# Antibody Fv swaps against Gyc89Da

The target was Gyc89Da, a soluble guanylate cyclase from Drosophila melanogaster. Its site was a mostly helical surface that mixed charged side chains with hydrophobic patches.

Target sequence: MYGMLYESVQHYVQEEYGVDIWRKVCHIIDCKHNSFKTHQIYPDKLMPDIAEALSACTGESFDFCMNFFGRCFVRFFSNFGYDKMIRSTGRYFCDFLQSIDNIHLIMRFTYPKMKSPSMQLTNMDDNGAVILYRSSRTGMSKYLIGQMTEVAREFYGLEIKAYVIESQNDISGGTAGPIKLTDGPLTVIVKYRLDFD

Starting Fv: VH: EVQLVESGGGLVQPGGSLRLSCAASGFTFSKYWMHWLRQVPGKGPVWVSRIYSDGTRTNYADSVRGRFTISRDNANNTLFLQMNSLRADDTALYFCAKAYKGSWYFDYWGQGTPVTVSS VL: EIVLTQSPVTLSVSPGERVTLSCRASQSVDSYLAWYQQKLGQGPRLLIYGASTRATDIPARFSGSGSETEFTLTISSLQSEDFAVYYCQQWDYWPYTFGQGTKLEIK

Binder residues are marked HC (heavy chain) or LC (light chain) and numbered sequentially along each chain; unmarked residues belong to the target. All structures were modelled, and every effect reported was computed rather than measured.

In the starting model, the second HC loop surrounded target E60, while HC W104 lay against target Y17, I21 and T58. The LC loops covered target D20, K24, I28 and the stretch from A56 to G59.

## Trial 1: HC D to S at position 54, T to K at position 56, K to R at position 98

The binder was altered by these three swaps, and its predicted grip stayed as it was. None of the positions touched the target steadily, before or after. HC W33 gained a hydrogen bond and packing with E16, and HC S103 bonded to D20, without evident benefit. The starting Fv remained the working design.

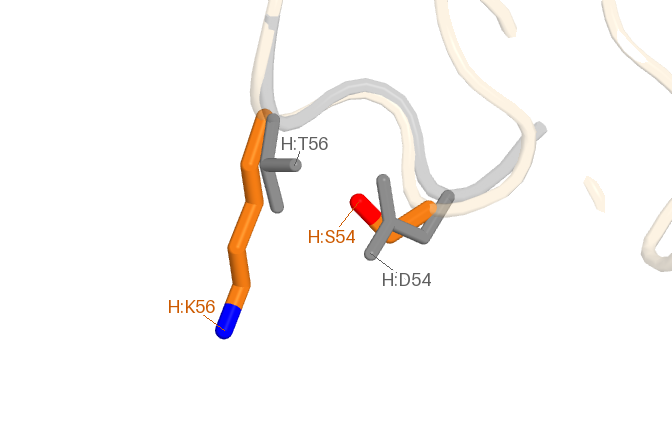
HC D to S at position 54 and T to K at position 56, with old side chains gray and new ones orange; target residues, otherwise blue, were too distant to draw. These views use one predicted model apiece and draw its polar contacts as dashes; the description keeps to bonds found in a majority of the models.

## Trial 2: HC D to S at position 54, T to K at position 56

In the prediction, this pair appeared neutral. It made the loop more positive, but neither position engaged the target, so the charge probably sat too far from the site's acids to matter. HC W33 again settled against E16. The pair was not kept.

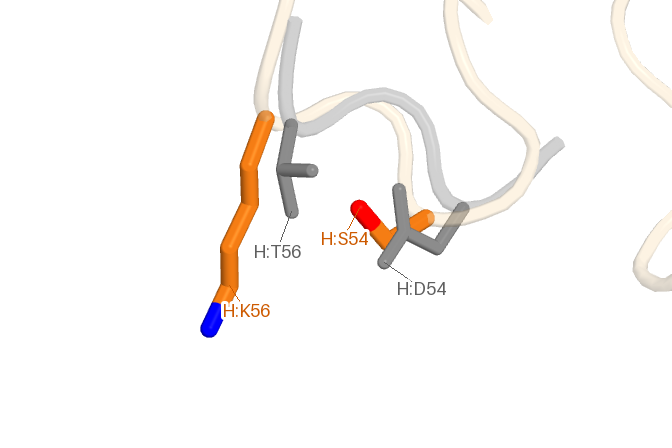
HC D to S at position 54 and T to K at position 56, with no target residue near enough to show.

## Trial 3: HC D to S at position 54, LC Y to F at position 93

Judged against the working design, this variant's modelled hold was neither firmer nor looser. LC F93 kept tyrosine's contact with I28 and also reached A56, suggesting that the hydroxyl was dispensable. HC S54 stayed off the target. Contacts around Y17 rearranged, and LC Y96 lost its bond to the C57 backbone. Both swaps were dropped.

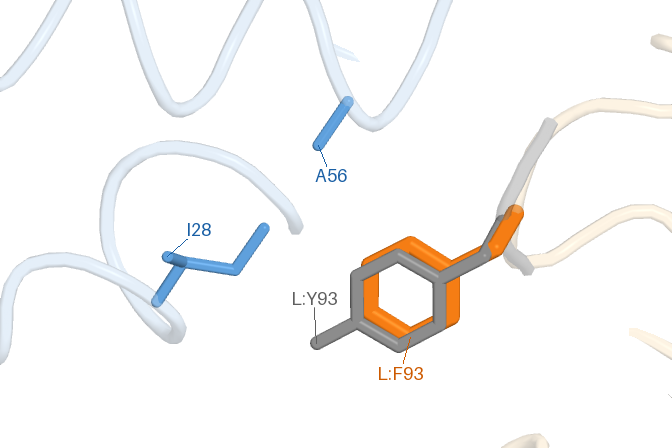
LC Y to F at position 93, beside target I28 and A56.

## Trial 4: HC A to T at position 99

Threonine here left the computed grip unchanged. Although larger and more polar than alanine, it likewise made no lasting target contact. The only gain was HC W33 resting against E16, and the working design kept alanine.

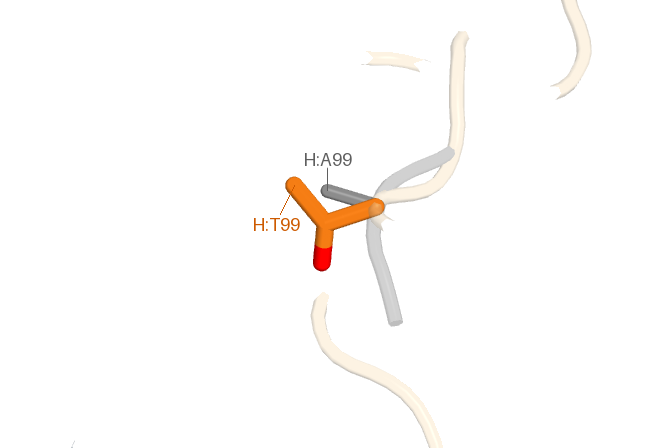
HC A to T at position 99, with no target residue within drawing range.

## Trial 5: HC K to R at position 98, A to G at position 99, LC W to Y at position 91

These swaps appeared to compromise predicted binding. Beforehand, LC W91 had leaned on D20 and bonded to K24 through its own backbone, while neither HC position had a steady contact. The variant could not be placed reliably, so its contacts offered no explanation. Glycine may have made the third HC loop too flexible, but no swap was isolated. All were discarded.

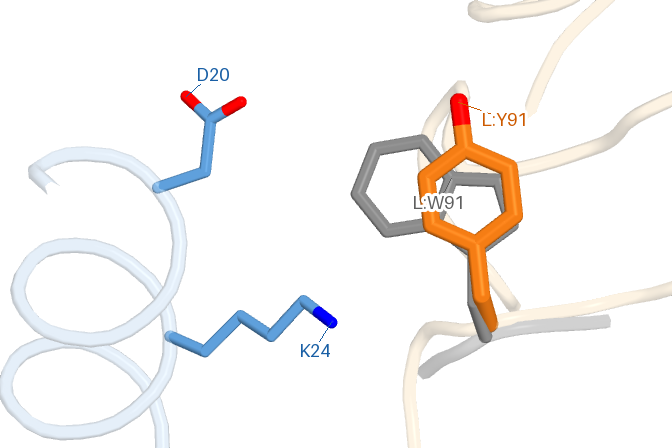
LC W to Y at position 91, with target D20 and K24.

## Trial 6: LC S to D at position 31, G to K at position 50, Q to L at position 89

Compared with the working design, this variant was predicted to hold more firmly. Where glycine had made no contact, LC K50 formed a salt bridge with D20, though it also approached the like charge of R23. LC positions 31 and 89 had no steady contact in either form. The bridge was a plausible contributor, but the credit belonged to the set, and all three swaps entered the working design.

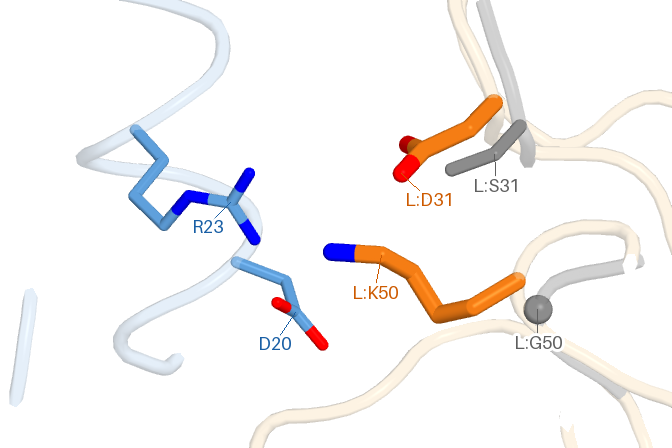
LC G to K at position 50 and S to D at position 31, with target D20 and R23.

## Trial 7: HC N to H at position 59, LC Y to V at position 93

This pair greatly loosened the predicted grip. HC N59 had hydrogen-bonded to E60, and LC Y93 had covered I28 and A56. The variant gave no trustworthy arrangement to inspect. Bulkier histidine may have disturbed the polar network around E60, or valine may have been too short for the hydrophobic patch. Neither was carried forward.

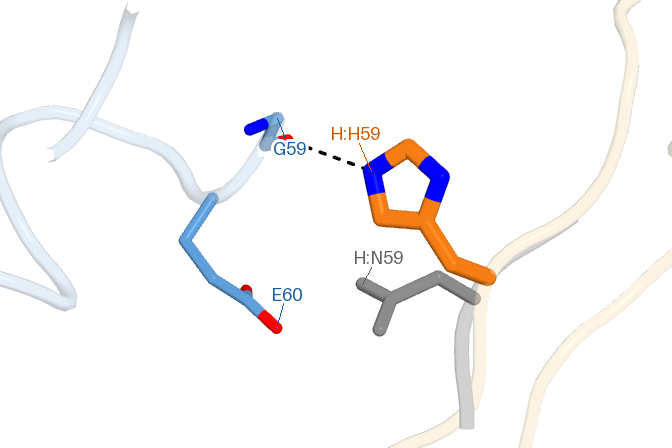
HC N to H at position 59, with target G59 and E60.

## Trial 8: LC D to S at position 31, Y to F at position 93

The two swaps appeared neutral for computed binding. LC S31, like the aspartate it replaced, had no steady partner, and LC F93 preserved the packing with I28 and A56. HC Y52 lost its packing with E16 and Y17, as did LC W91 with D20, at no apparent cost. The working design stood.

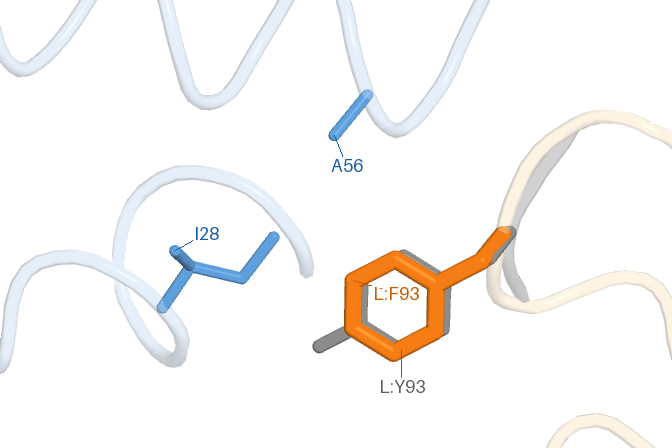
LC Y to F at position 93, near target I28 and A56.

## Trial 9: HC S to H at position 103

The histidine variant's expected hold matched that of the working design. Serine had only grazed D20, whereas HC H103 bonded to the E16 backbone and lay against Y17. HC K101 also gained contacts with E15 and E16. However, HC Y52 lost packing and HC W104 lost its bond to the Y17 backbone, so gains and losses may have cancelled. The swap was not adopted.

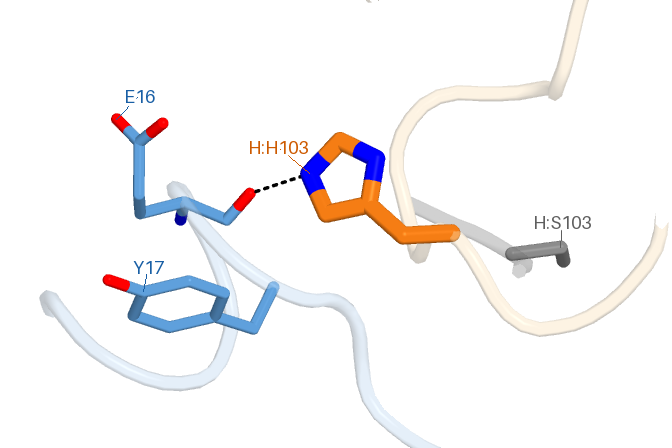
HC S to H at position 103, with target E16 and Y17 and the old binder overlaid on the new pose.

## Trial 10: HC T to K at position 56, K to R at position 98, A to V at position 99, S to H at position 103

Together, these four swaps tightened the modelled grip. None of the new residues contacted the target steadily, and among the old ones only HC S103 had brushed it. Elsewhere, HC R57 moved its salt bridge from E60 to E16 and bonded to Y17, and HC K101 settled against E16. HC Y52 gave up its E16 packing and its Y17 hydrogen bond. The benefit was probably indirect, perhaps through loop shape. All four joined the working design.

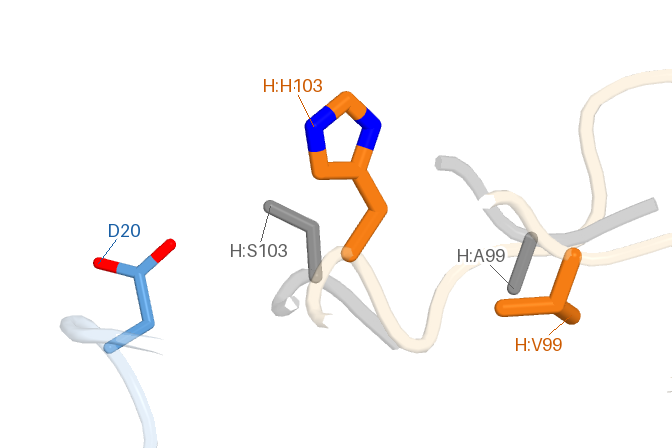
HC S to H at position 103 and A to V at position 99, with target D20.

## Trial 11: HC V to T at position 99, LC Y to F at position 93

These swaps appeared to make no difference to predicted binding. Threonine resembles valine in shape and also stayed clear of the target, while LC F93 maintained the contact with I28. HC R50 lost its salt bridge with E60. Neither swap was retained.

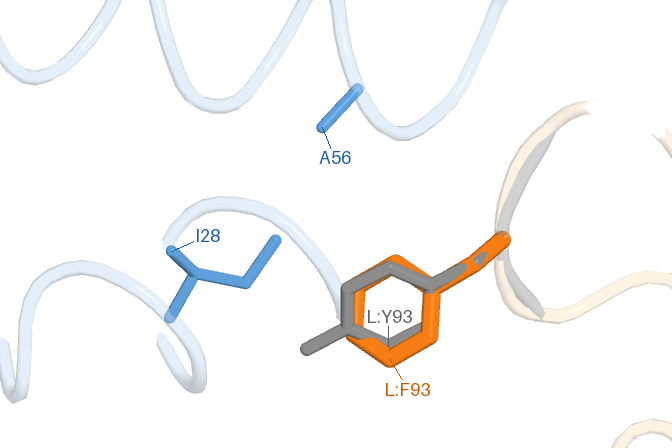
LC Y to F at position 93, with target I28 and A56.

## Trial 12: HC K to S at position 31, LC L to F at position 89, Y to F at position 93

Against the working design, the computed hold was about the same. HC position 31 and LC position 89 remained out of contact, and LC F93 still met I28. HC R57 left E16 and Y17 for E60, and HC W33 came off Y17. The swaps were set aside.

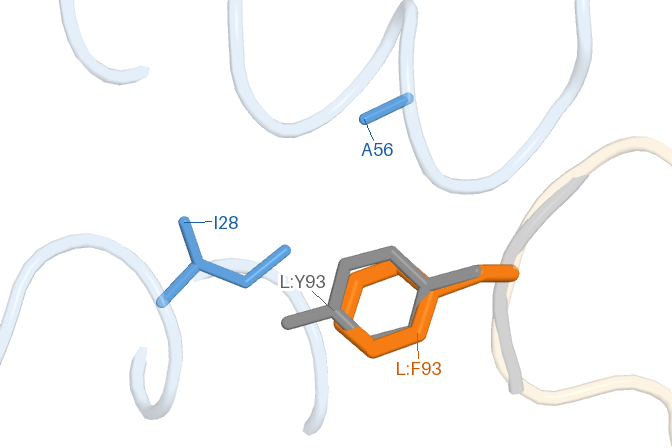
LC Y to F at position 93, alongside target I28 and A56.

## Trial 13: HC D to S at position 54, LC W to Y at position 91, Y to F at position 93

With these swaps, the binder kept its predicted grip. The smaller LC Y91 lost tryptophan's packing with D20 but retained the backbone bond to K24, which needs no particular side chain. LC F93 added A56 to its I28 contact, and HC position 54 still had no partner. HC R57 shifted to E60, and the bridge from LC K50 to D20 broke. The working design was unchanged.

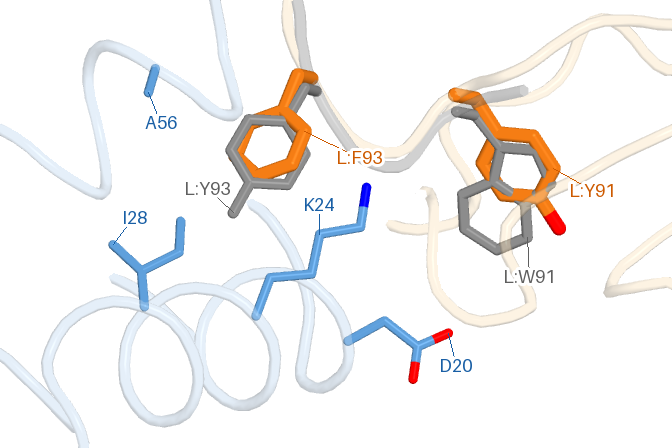
LC Y to F at position 93 and W to Y at position 91, with target D20, K24, I28 and A56.

## Trial 14: LC L to F at position 89, W to Y at position 91

This pair appeared to boost predicted binding. LC F89, like leucine, had no steady target contact. LC Y91 kept the K24 bond and lost the D20 packing, HC R57 switched to E60, and LC K50 released D20. The same changes had occurred in trial 13, so they did not explain the gain. Each swap had been part of a neutral set without the other, suggesting that the larger and smaller side chains fitted together within the Fv. Both were carried forward.

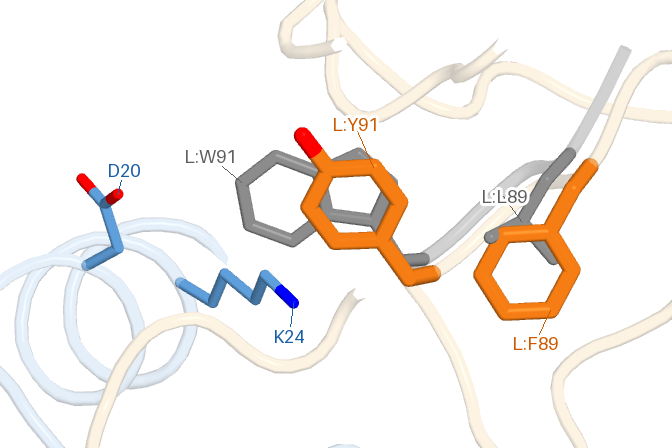
LC W to Y at position 91 and L to F at position 89, with target D20 and K24.

## Trial 15: LC D to F at position 92, W to M at position 94

This variant's modelled hold was no firmer or looser than the working design's. LC F92 traded a backbone bond to K24 for packing against K24, H27 and I28. LC M94 reproduced tryptophan's backbone bond with A56 and its contacts with T58 and G59. HC R57 gained E16 and Y17 as partners, while HC R50 lost its E60 bridge, HC K101 its E16 packing and LC Y96 its C57 bond. The pair was not kept.

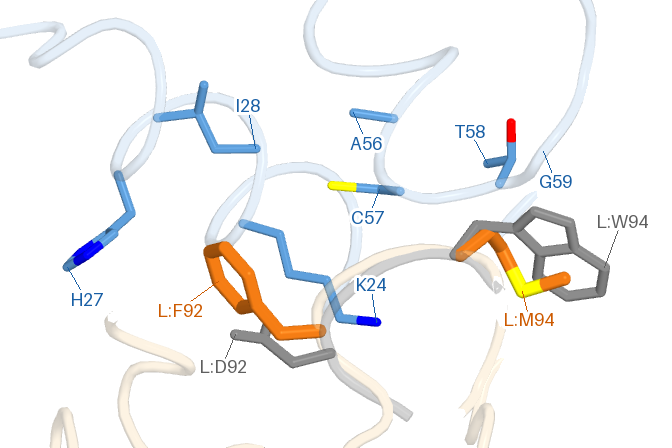
LC W to M at position 94 and D to F at position 92, with target K24, H27, I28 and A56 through G59.

## The resulting design

The best design came from trial 14 and was predicted to bind far better than the start. It differed by HC K56, HC R98, HC V99, HC H103, LC D31, LC K50, LC F89 and LC Y91.

Final Fv: VH: EVQLVESGGGLVQPGGSLRLSCAASGFTFSKYWMHWLRQVPGKGPVWVSRIYSDGKRTNYADSVRGRFTISRDNANNTLFLQMNSLRADDTALYFCARVYKGHWYFDYWGQGTPVTVSS VL: EIVLTQSPVTLSVSPGERVTLSCRASQSVDDYLAWYQQKLGQGPRLLIYKASTRATDIPARFSGSGSETEFTLTISSLQSEDFAVYYCFQYDYWPYTFGQGTKLEIK

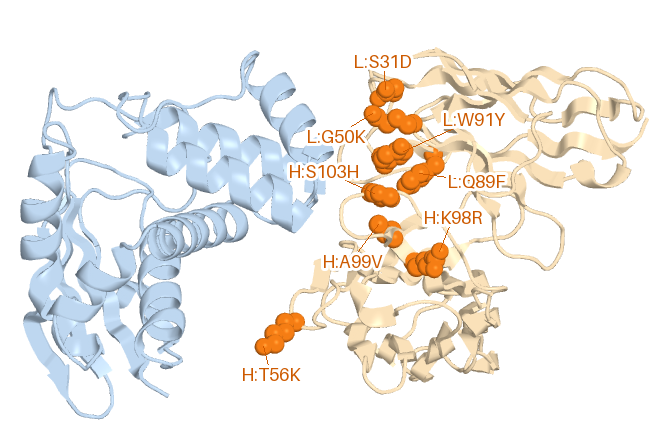
The final complex, with the target pale blue, the binder pale orange and side chains changed from the start as orange spheres.

## What the predictions favored

The predictions favored basic and hydrogen-bonding side chains around target E60, supplied by HC R50, HC Y52, HC R57 and HC N59. They also favored aromatic cover, with HC W104 on Y17, I21 and T58, LC Y32 on D20 and K24, and tyrosine or phenylalanine at LC position 93 on I28. In the final model, acidic LC D30 and LC D31 paired with R23, and LC Y96 bonded to the C57 backbone. Many of these residues were never varied, so their roles rested on modelled contacts alone.

LC positions 91, 92 and 94 bonded through their backbones and accepted other side chains in some combinations. Gains came from grouped swaps, often at positions off the target, as when LC F89 accompanied LC Y91. Extra contacts alone were a poor guide.

The predictions argued most strongly against HC H59 combined with LC V93. They also disfavored the set containing HC G99, where glycine was the likeliest liability because both companion swaps ended up in the best design.